The target was a bacterial CopG family transcriptional regulator.

Target sequence: MASTLEKLETIARLTNQDVTHLLARAIELGVEQLWVQTIVDLYLKGQIPREEAIQAVGLKWVERAEQIRDAVLEDVRWGLGL

Starting nanobody, numbered sequentially like the target: QVQLQESGGGLVQSGGSLRLSCAASRNNVTFYYIGWYRQAPGNQRELVASILDDGTAAYVDSVKGRFTISRDIAENTVYLQMNSLNPEDTAVYYCKGAAFDGITYELYWGKGTQVTVSS

A model of the two together, with the target as the first chain:
Amino acid sequence: MASTLEKLETIARLTNQDVTHLLARAIELGVEQLWVQTIVDLYLKGQIPREEAIQAVGLKWVERAEQIRDAVLEDVRWGLGL
Amino acid sequence: QVQLQESGGGLVQSGGSLRLSCAASRNNVTFYYIGWYRQAPGNQRELVASILDDGTAAYVDSVKGRFTISRDIAENTVYLQMNSLNPEDTAVYYCKGAAFDGITYELYWGKGTQVTVSS
């Protein structure tokens, strides 16, 4: 399995991009993913309100997280006989 | 891309104990929910126990007092401690998780681990 560094170098070569620029863009993408994960997690834990989460990451991410939460909770409710 | 991996299954005598583990294939994934399910031959897959990221756990009546679900946040692993096993606990045990995989929130199943309890 190719390492993260090997993948980065391969992408730079295949796309004729500067490795430093490619790394900077990779960091931006990673931070965005961590941002979404962090905000949605705080929302699902009840630590920030829905409106704040929507403003931070947008409605679609919040709704997707709610759909998954609801599917999980329905599954548990059914399994417990409630 | 993200996969759950169960481990800890095996053959055990009635009255014995096993500890199952469920871990993500990648450490950059945080699970909101992990549930343990089991399927005996000829039966439907059924919930056994579940745990949310805040530590809230739930159990089906048939395992209460015998099974304990727990979470190691640092290792991103969920455990199912199974005590006082009896032959009726024989099944393939699956973990199911809800997580952000770096692209979207999704549901994931493990491939299962066999638990066999002999009398």

All structures and effects on binding described here were computed, and none was checked by experiment.

## Trial 1: position 96

The first substitution was K to N at position 96, in the nanobody's CDR3, where the lysine formed a salt bridge with target D75. The variant ranked worse than the starting design, which remained the incumbent. No reliable pose emerged, perhaps because the short, neutral asparagine could not replace the charge pairing.

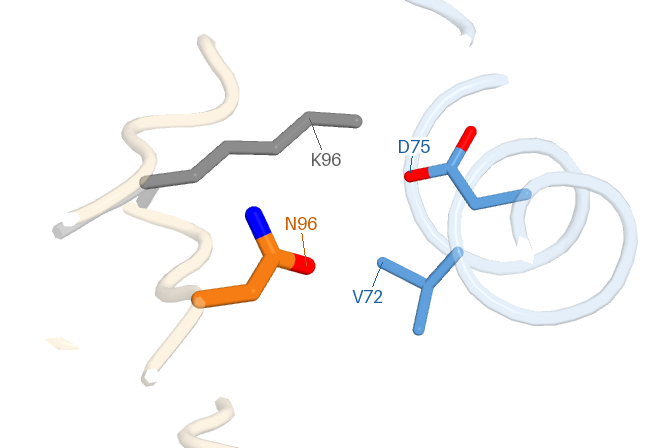
K to N at position 96 near target V72 and D75, with the old side chain gray, the new one orange and target residues blue. The close-ups each come from a single predicted structure, whose polar contacts are dashed; the description keeps to bonds found in a majority of the models.

## Trial 2: position 52

In CDR2, a leucine with no consistent target contact was replaced: L to F at position 52. The predicted effect was positive, and this design became the incumbent. The phenylalanine packed against target V72 and L73, its larger ring apparently reaching hydrophobic surface that leucine had left uncovered.

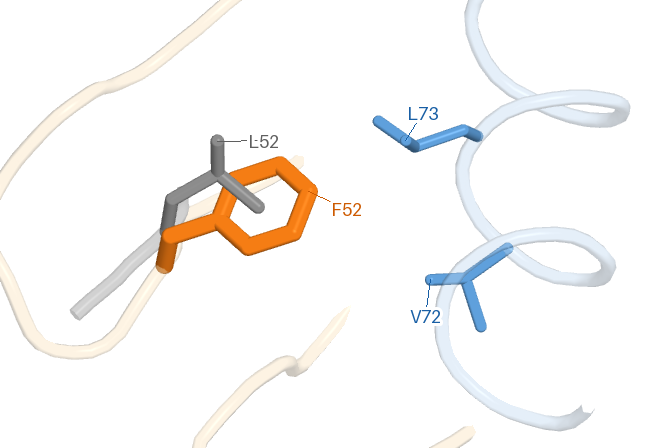
L to F at position 52, with target V72 and L73.

## Trial 3: position 32

Y to S at position 32 replaced a CDR1 tyrosine that rested on target L44. This was predicted to be damaging and was dropped. Serine made no lasting contact, probably being too small to span the gap. Binder Y105 picked up L44 but lost target W61.

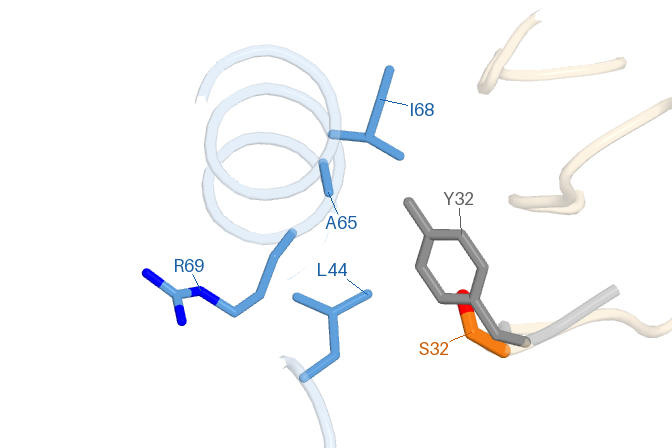
Y to S at position 32, with target L44, A65, I68 and R69.

## Trial 4: position 106

The CDR3 glutamate that formed a salt bridge with target R64 was changed next, E to Y at position 106. The design ranked worse, so the glutamate stayed. Tyrosine only grazed target R64 and I68, and likely gave up the charge pair without enough packing in return.

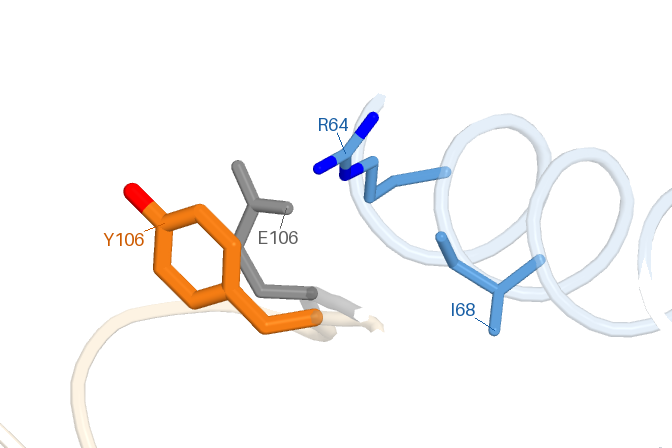
E to Y at position 106, with target R64 and I68.

## Trial 5: position 52

F to H at position 52 exchanged the ring lying against target V72 and L73 for a smaller, more polar one. The predicted effect was negative, and phenylalanine was retained. Histidine merely brushed L73, suggesting that this patch called for hydrophobic bulk as well as a ring.

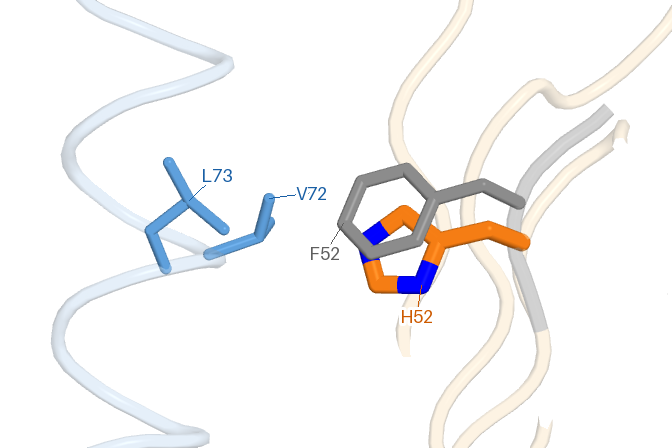
F to H at position 52, with target V72 and L73.

## Trial 6: position 96

K to D at position 96 reversed the charge of the binder residue paired with target D75. The variant ranked far worse than the incumbent and was discarded. It could not be placed on the target with confidence. Beyond losing the salt bridge, it plausibly set two negative charges against each other.

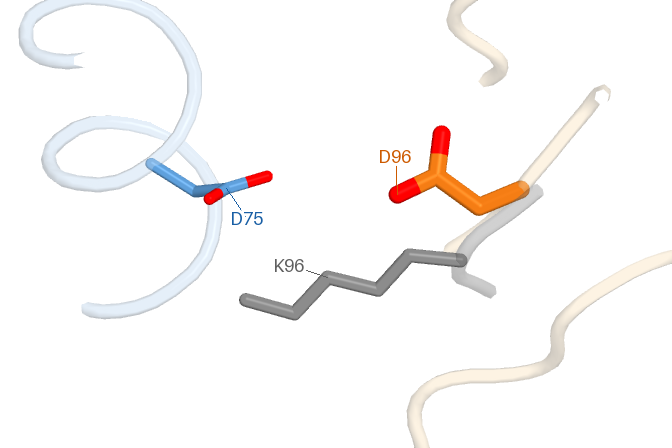
K to D at position 96, with target D75.

## Trial 7: position 105

Y to I at position 105 altered a CDR3 residue that packed against target V40, W61, A65 and I68 and made a backbone hydrogen bond to R64. The substitution was predicted to be tolerated, but it did not displace the incumbent. Isoleucine kept that bond and packed on W61, R64, A65 and I68, so a nonaromatic hydrophobic side chain seemed adequate here.

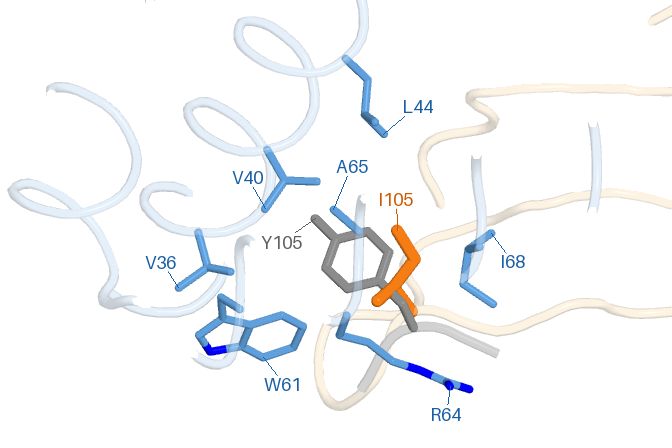
Y to I at position 105, with target V36, V40, L44, W61, R64, A65 and I68.

## Trial 8: position 33

This trial tested Y to Q at position 33, a CDR1 site in contact with target V72. It ranked worse and was not carried forward. Glutamine still touched V72, though a flexible, polar side chain may have covered the valine less well than a ring. Elsewhere, binder Y32 gained target R69, while binder V60 and Y105 lost target G79 and W61, respectively.

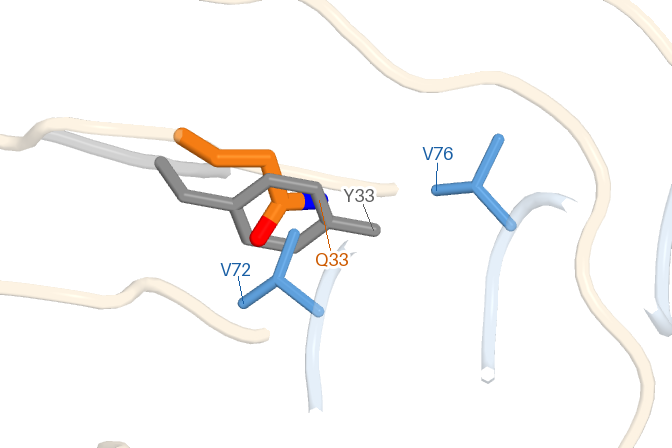
Y to Q at position 33, with target V72 and V76.

## Trial 9: position 100

F to W at position 100 enlarged the CDR3 ring that lay against target Q37 and W61. The change was predicted to be advantageous and gave a new incumbent. Tryptophan kept both partners, added target V36 and hydrogen bonded to Q37. Its broader surface and polar ring nitrogen probably suited this mixed patch. Binder T30 also gained a hydrogen bond to Q37, although binder G102 lost its backbone bond to target Q33.

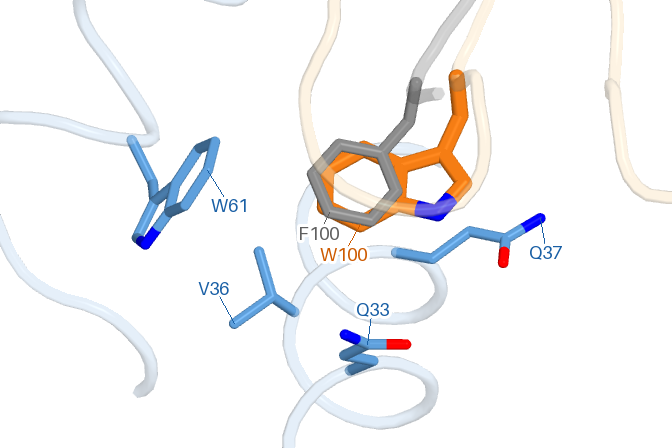
F to W at position 100, with target Q33, V36, Q37 and W61.

## Trial 10: position 107

A CDR3 leucine packed against target I68 was substituted, L to Y at position 107. The predicted effect was strongly negative, and leucine stayed. Yet tyrosine touched target I68, A71 and V72 and hydrogen bonded to the V72 backbone. Binder F52 lost target V76, but the contacts did not explain so large a drop.

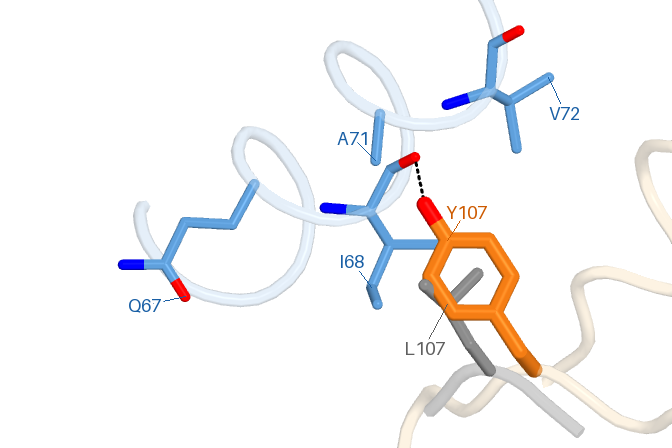
L to Y at position 107, with target Q67, I68, A71 and V72.

## Trial 11: position 103

I to W at position 103 put a large ring at a CDR3 site that had only skimmed target W61. The ranking was essentially unchanged, as was the incumbent. Tryptophan packed against target Q33, a contact that apparently added little in this design.

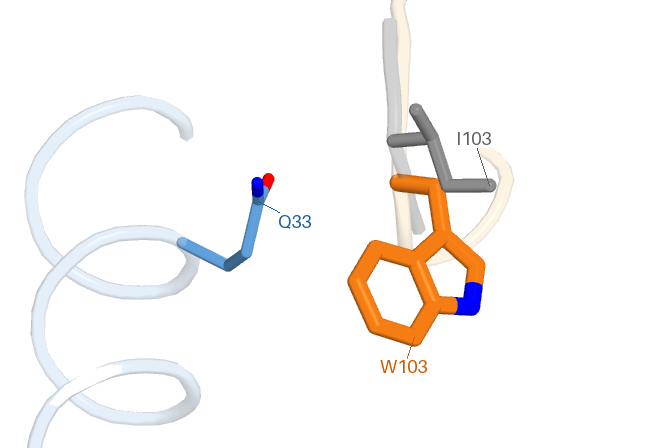
I to W at position 103, with target Q33.

## Trial 12: position 105

Y to F at position 105 removed the hydroxyl from a residue that now packed on target V40, L44 and I68, with a backbone hydrogen bond to R64. This design ranked better and took over as incumbent. Phenylalanine sat against L44, A65 and I68 without the backbone bond, while binder W100 gained V40 and a hydrogen bond to target D41. Since isoleucine had only matched tyrosine, the site may have preferred a side chain both aromatic and nonpolar.

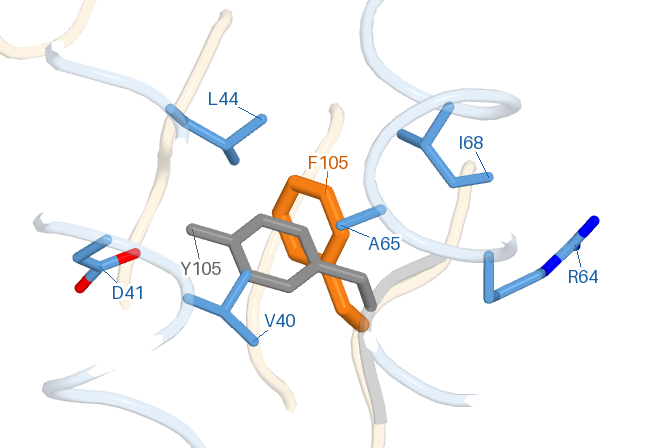
Y to F at position 105, with target V40, D41, L44, R64, A65 and I68.

## Trial 13: position 106

E to D at position 106 shortened the acidic side chain paired with target R64. The predicted effect was neutral, and the incumbent stood. Aspartate preserved the salt bridge, and binder F105 regained the backbone hydrogen bond to R64. Either acid seemed able to reach the flexible arginine.

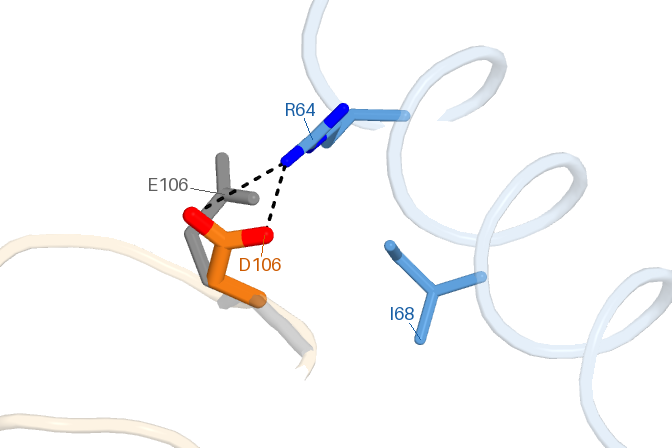
E to D at position 106, with target R64 and I68.

## Trial 14: positions 30 and 106

Two substitutions came together: T to S at position 30, in CDR1, and E to W at position 106. The threonine had lightly touched target Q37, and the glutamate had paired with target R64. The combination ranked level with the incumbent and was not adopted. Serine stayed marginal, tryptophan packed against R64 and target I68, and binder T104 hydrogen bonded to R64. These contacts may have offset the lost salt bridge, though the two substitutions' effects could not be separated.

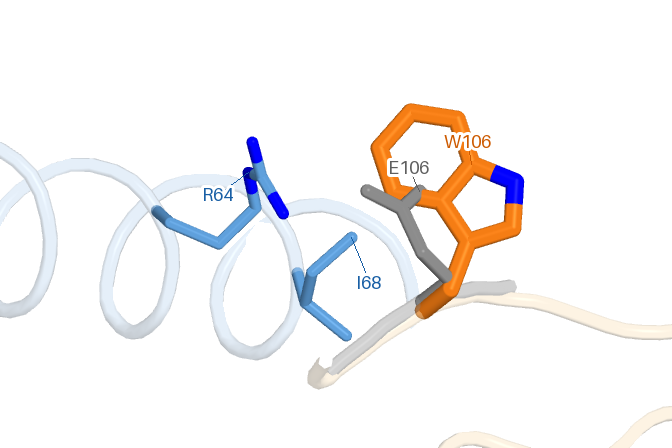
E to W at position 106, with target R64 and I68.

## Trial 15: position 32

Y to I at position 32 replaced a tyrosine that by now lay against both target L44 and R69. It was predicted to be highly damaging and was set aside. Isoleucine scarcely reached target D41 and held neither former partner, and a new salt bridge between binder D53 and target K45 did not compensate. Together with the serine result, this suggested that tyrosine's reach and flat ring mattered more than hydrophobicity alone.

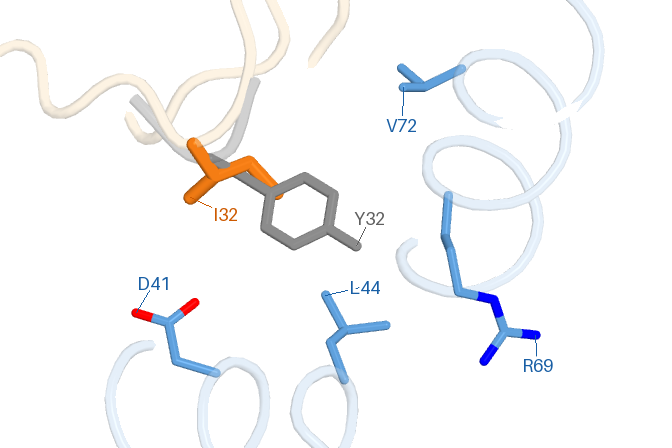
Y to I at position 32, with target D41, L44, R69 and V72.

## Trial 16: position 96

K to Q at position 96 placed a fairly long, neutral side chain where lysine had bridged to target D75. The design ranked far worse, and lysine was kept. Glutamine made only glancing contact with target V72 and D75. Like asparagine and aspartate, it lacked the positive charge that this site appeared to need.

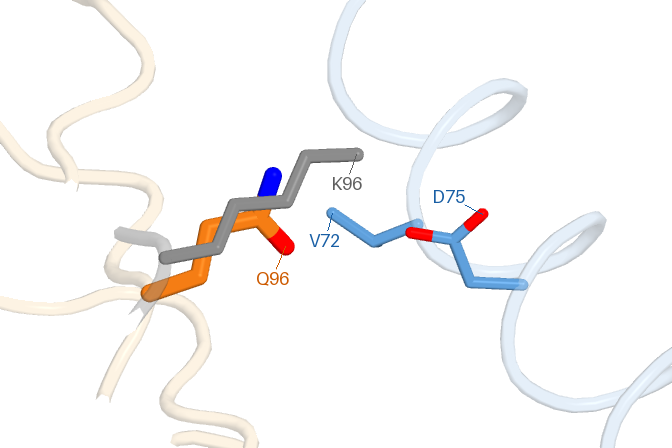
K to Q at position 96, with target V72 and D75.

## Trial 17: positions 103 and 106

This trial combined I to W at position 103 with E to D at position 106. The isoleucine had grazed target Q33 and W61, and the glutamate had formed the salt bridge with target R64. Together they were predicted to be advantageous, and both entered the incumbent.

W103 packed against target E32, Q33, V36 and W61 and made a backbone hydrogen bond to Q33. D106 kept the salt bridge, and binder F105 again bonded to R64 through the backbone. Each substitution had been neutral alone, although W103 had been tested before F105 was present. The gain may therefore have depended on how these neighbors jointly positioned the loop.

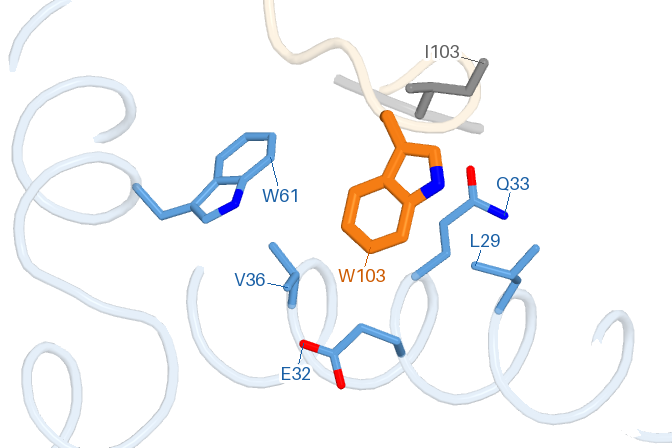
I to W at position 103, with target L29, E32, Q33, V36 and W61.

## Trial 18: position 107

L to Y at position 107 was tried in the updated incumbent, where leucine still rested on target I68. The predicted effect was negative, so leucine remained. Tyrosine left I68 for target A71, V72 and D75, hydrogen bonding to D75, while binder framework residue Y37 lost its own bond and packing there. In both trials of this substitution, the larger side chain may have disturbed existing contacts as it made new ones.

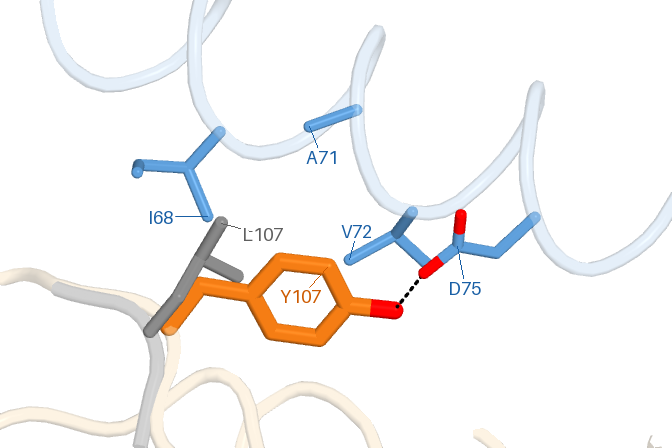
L to Y at position 107, with target I68, A71, V72 and D75.

## Trial 19: position 52

F to V at position 52 shrank the side chain covering target V72 and L73. The variant ranked worse and was not kept. Valine had no persistent contact with the target and, like the original leucine, was probably too short despite being hydrophobic.

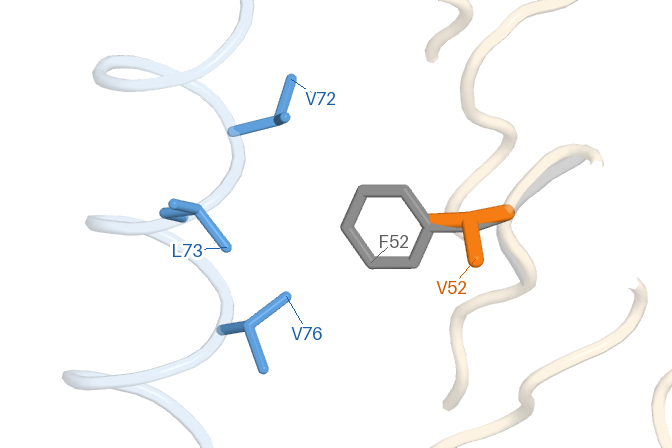
F to V at position 52, with target V72, L73 and V76.

## What the predictions favored

The best design came from trial 17 and carried F52, W100, W103, F105 and D106. It ranked far better than the start, and its interface was predicted with confidence.

Final sequence: QVQLQESGGGLVQSGGSLRLSCAASRNNVTFYYIGWYRQAPGNQRELVASIFDDGTAAYVDSVKGRFTISRDIAENTVYLQMNSLNPEDTAVYYCKGAAWDGWTFDLYWGKGTQVTVSS

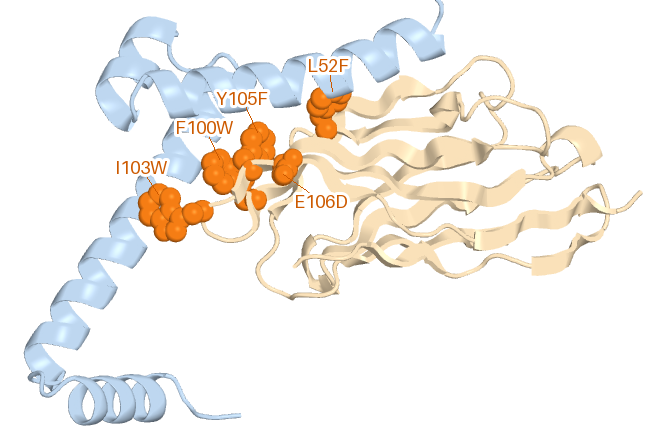
The final complex, with the target pale blue, the binder pale orange and side chains that differ from the start as orange spheres.

On this helical target surface, the predictions favored large aromatic side chains. In CDR3, they preferred tryptophan at binder position 100, against target V36, Q37, V40 and W61, and phenylalanine at 105, against target L44, A65 and I68. Tryptophan at 103, beside target E32, Q33, V36 and W61, helped only in the design that also had F105 and D106. Outside CDR3, they favored phenylalanine at 52 over target V72 and L73, tyrosine at 32 over L44 and R69, and tyrosine at 33 over V72 and V76.

Among the charges, binder K96 opposite target D75 tolerated none of the replacements tried. An acid at 106 suited target R64 but appeared less essential. Framework residues Y37, against target D75, and L47, against target V76 and G79, completed the modeled interface and were never varied.

The predictions argued against removing the positive charge at binder position 96, using smaller or more polar side chains at 32, 33 and 52, and placing tyrosine at 106 or 107. Leucine against target I68 was preferred at 107, even though tyrosine touched more of the target.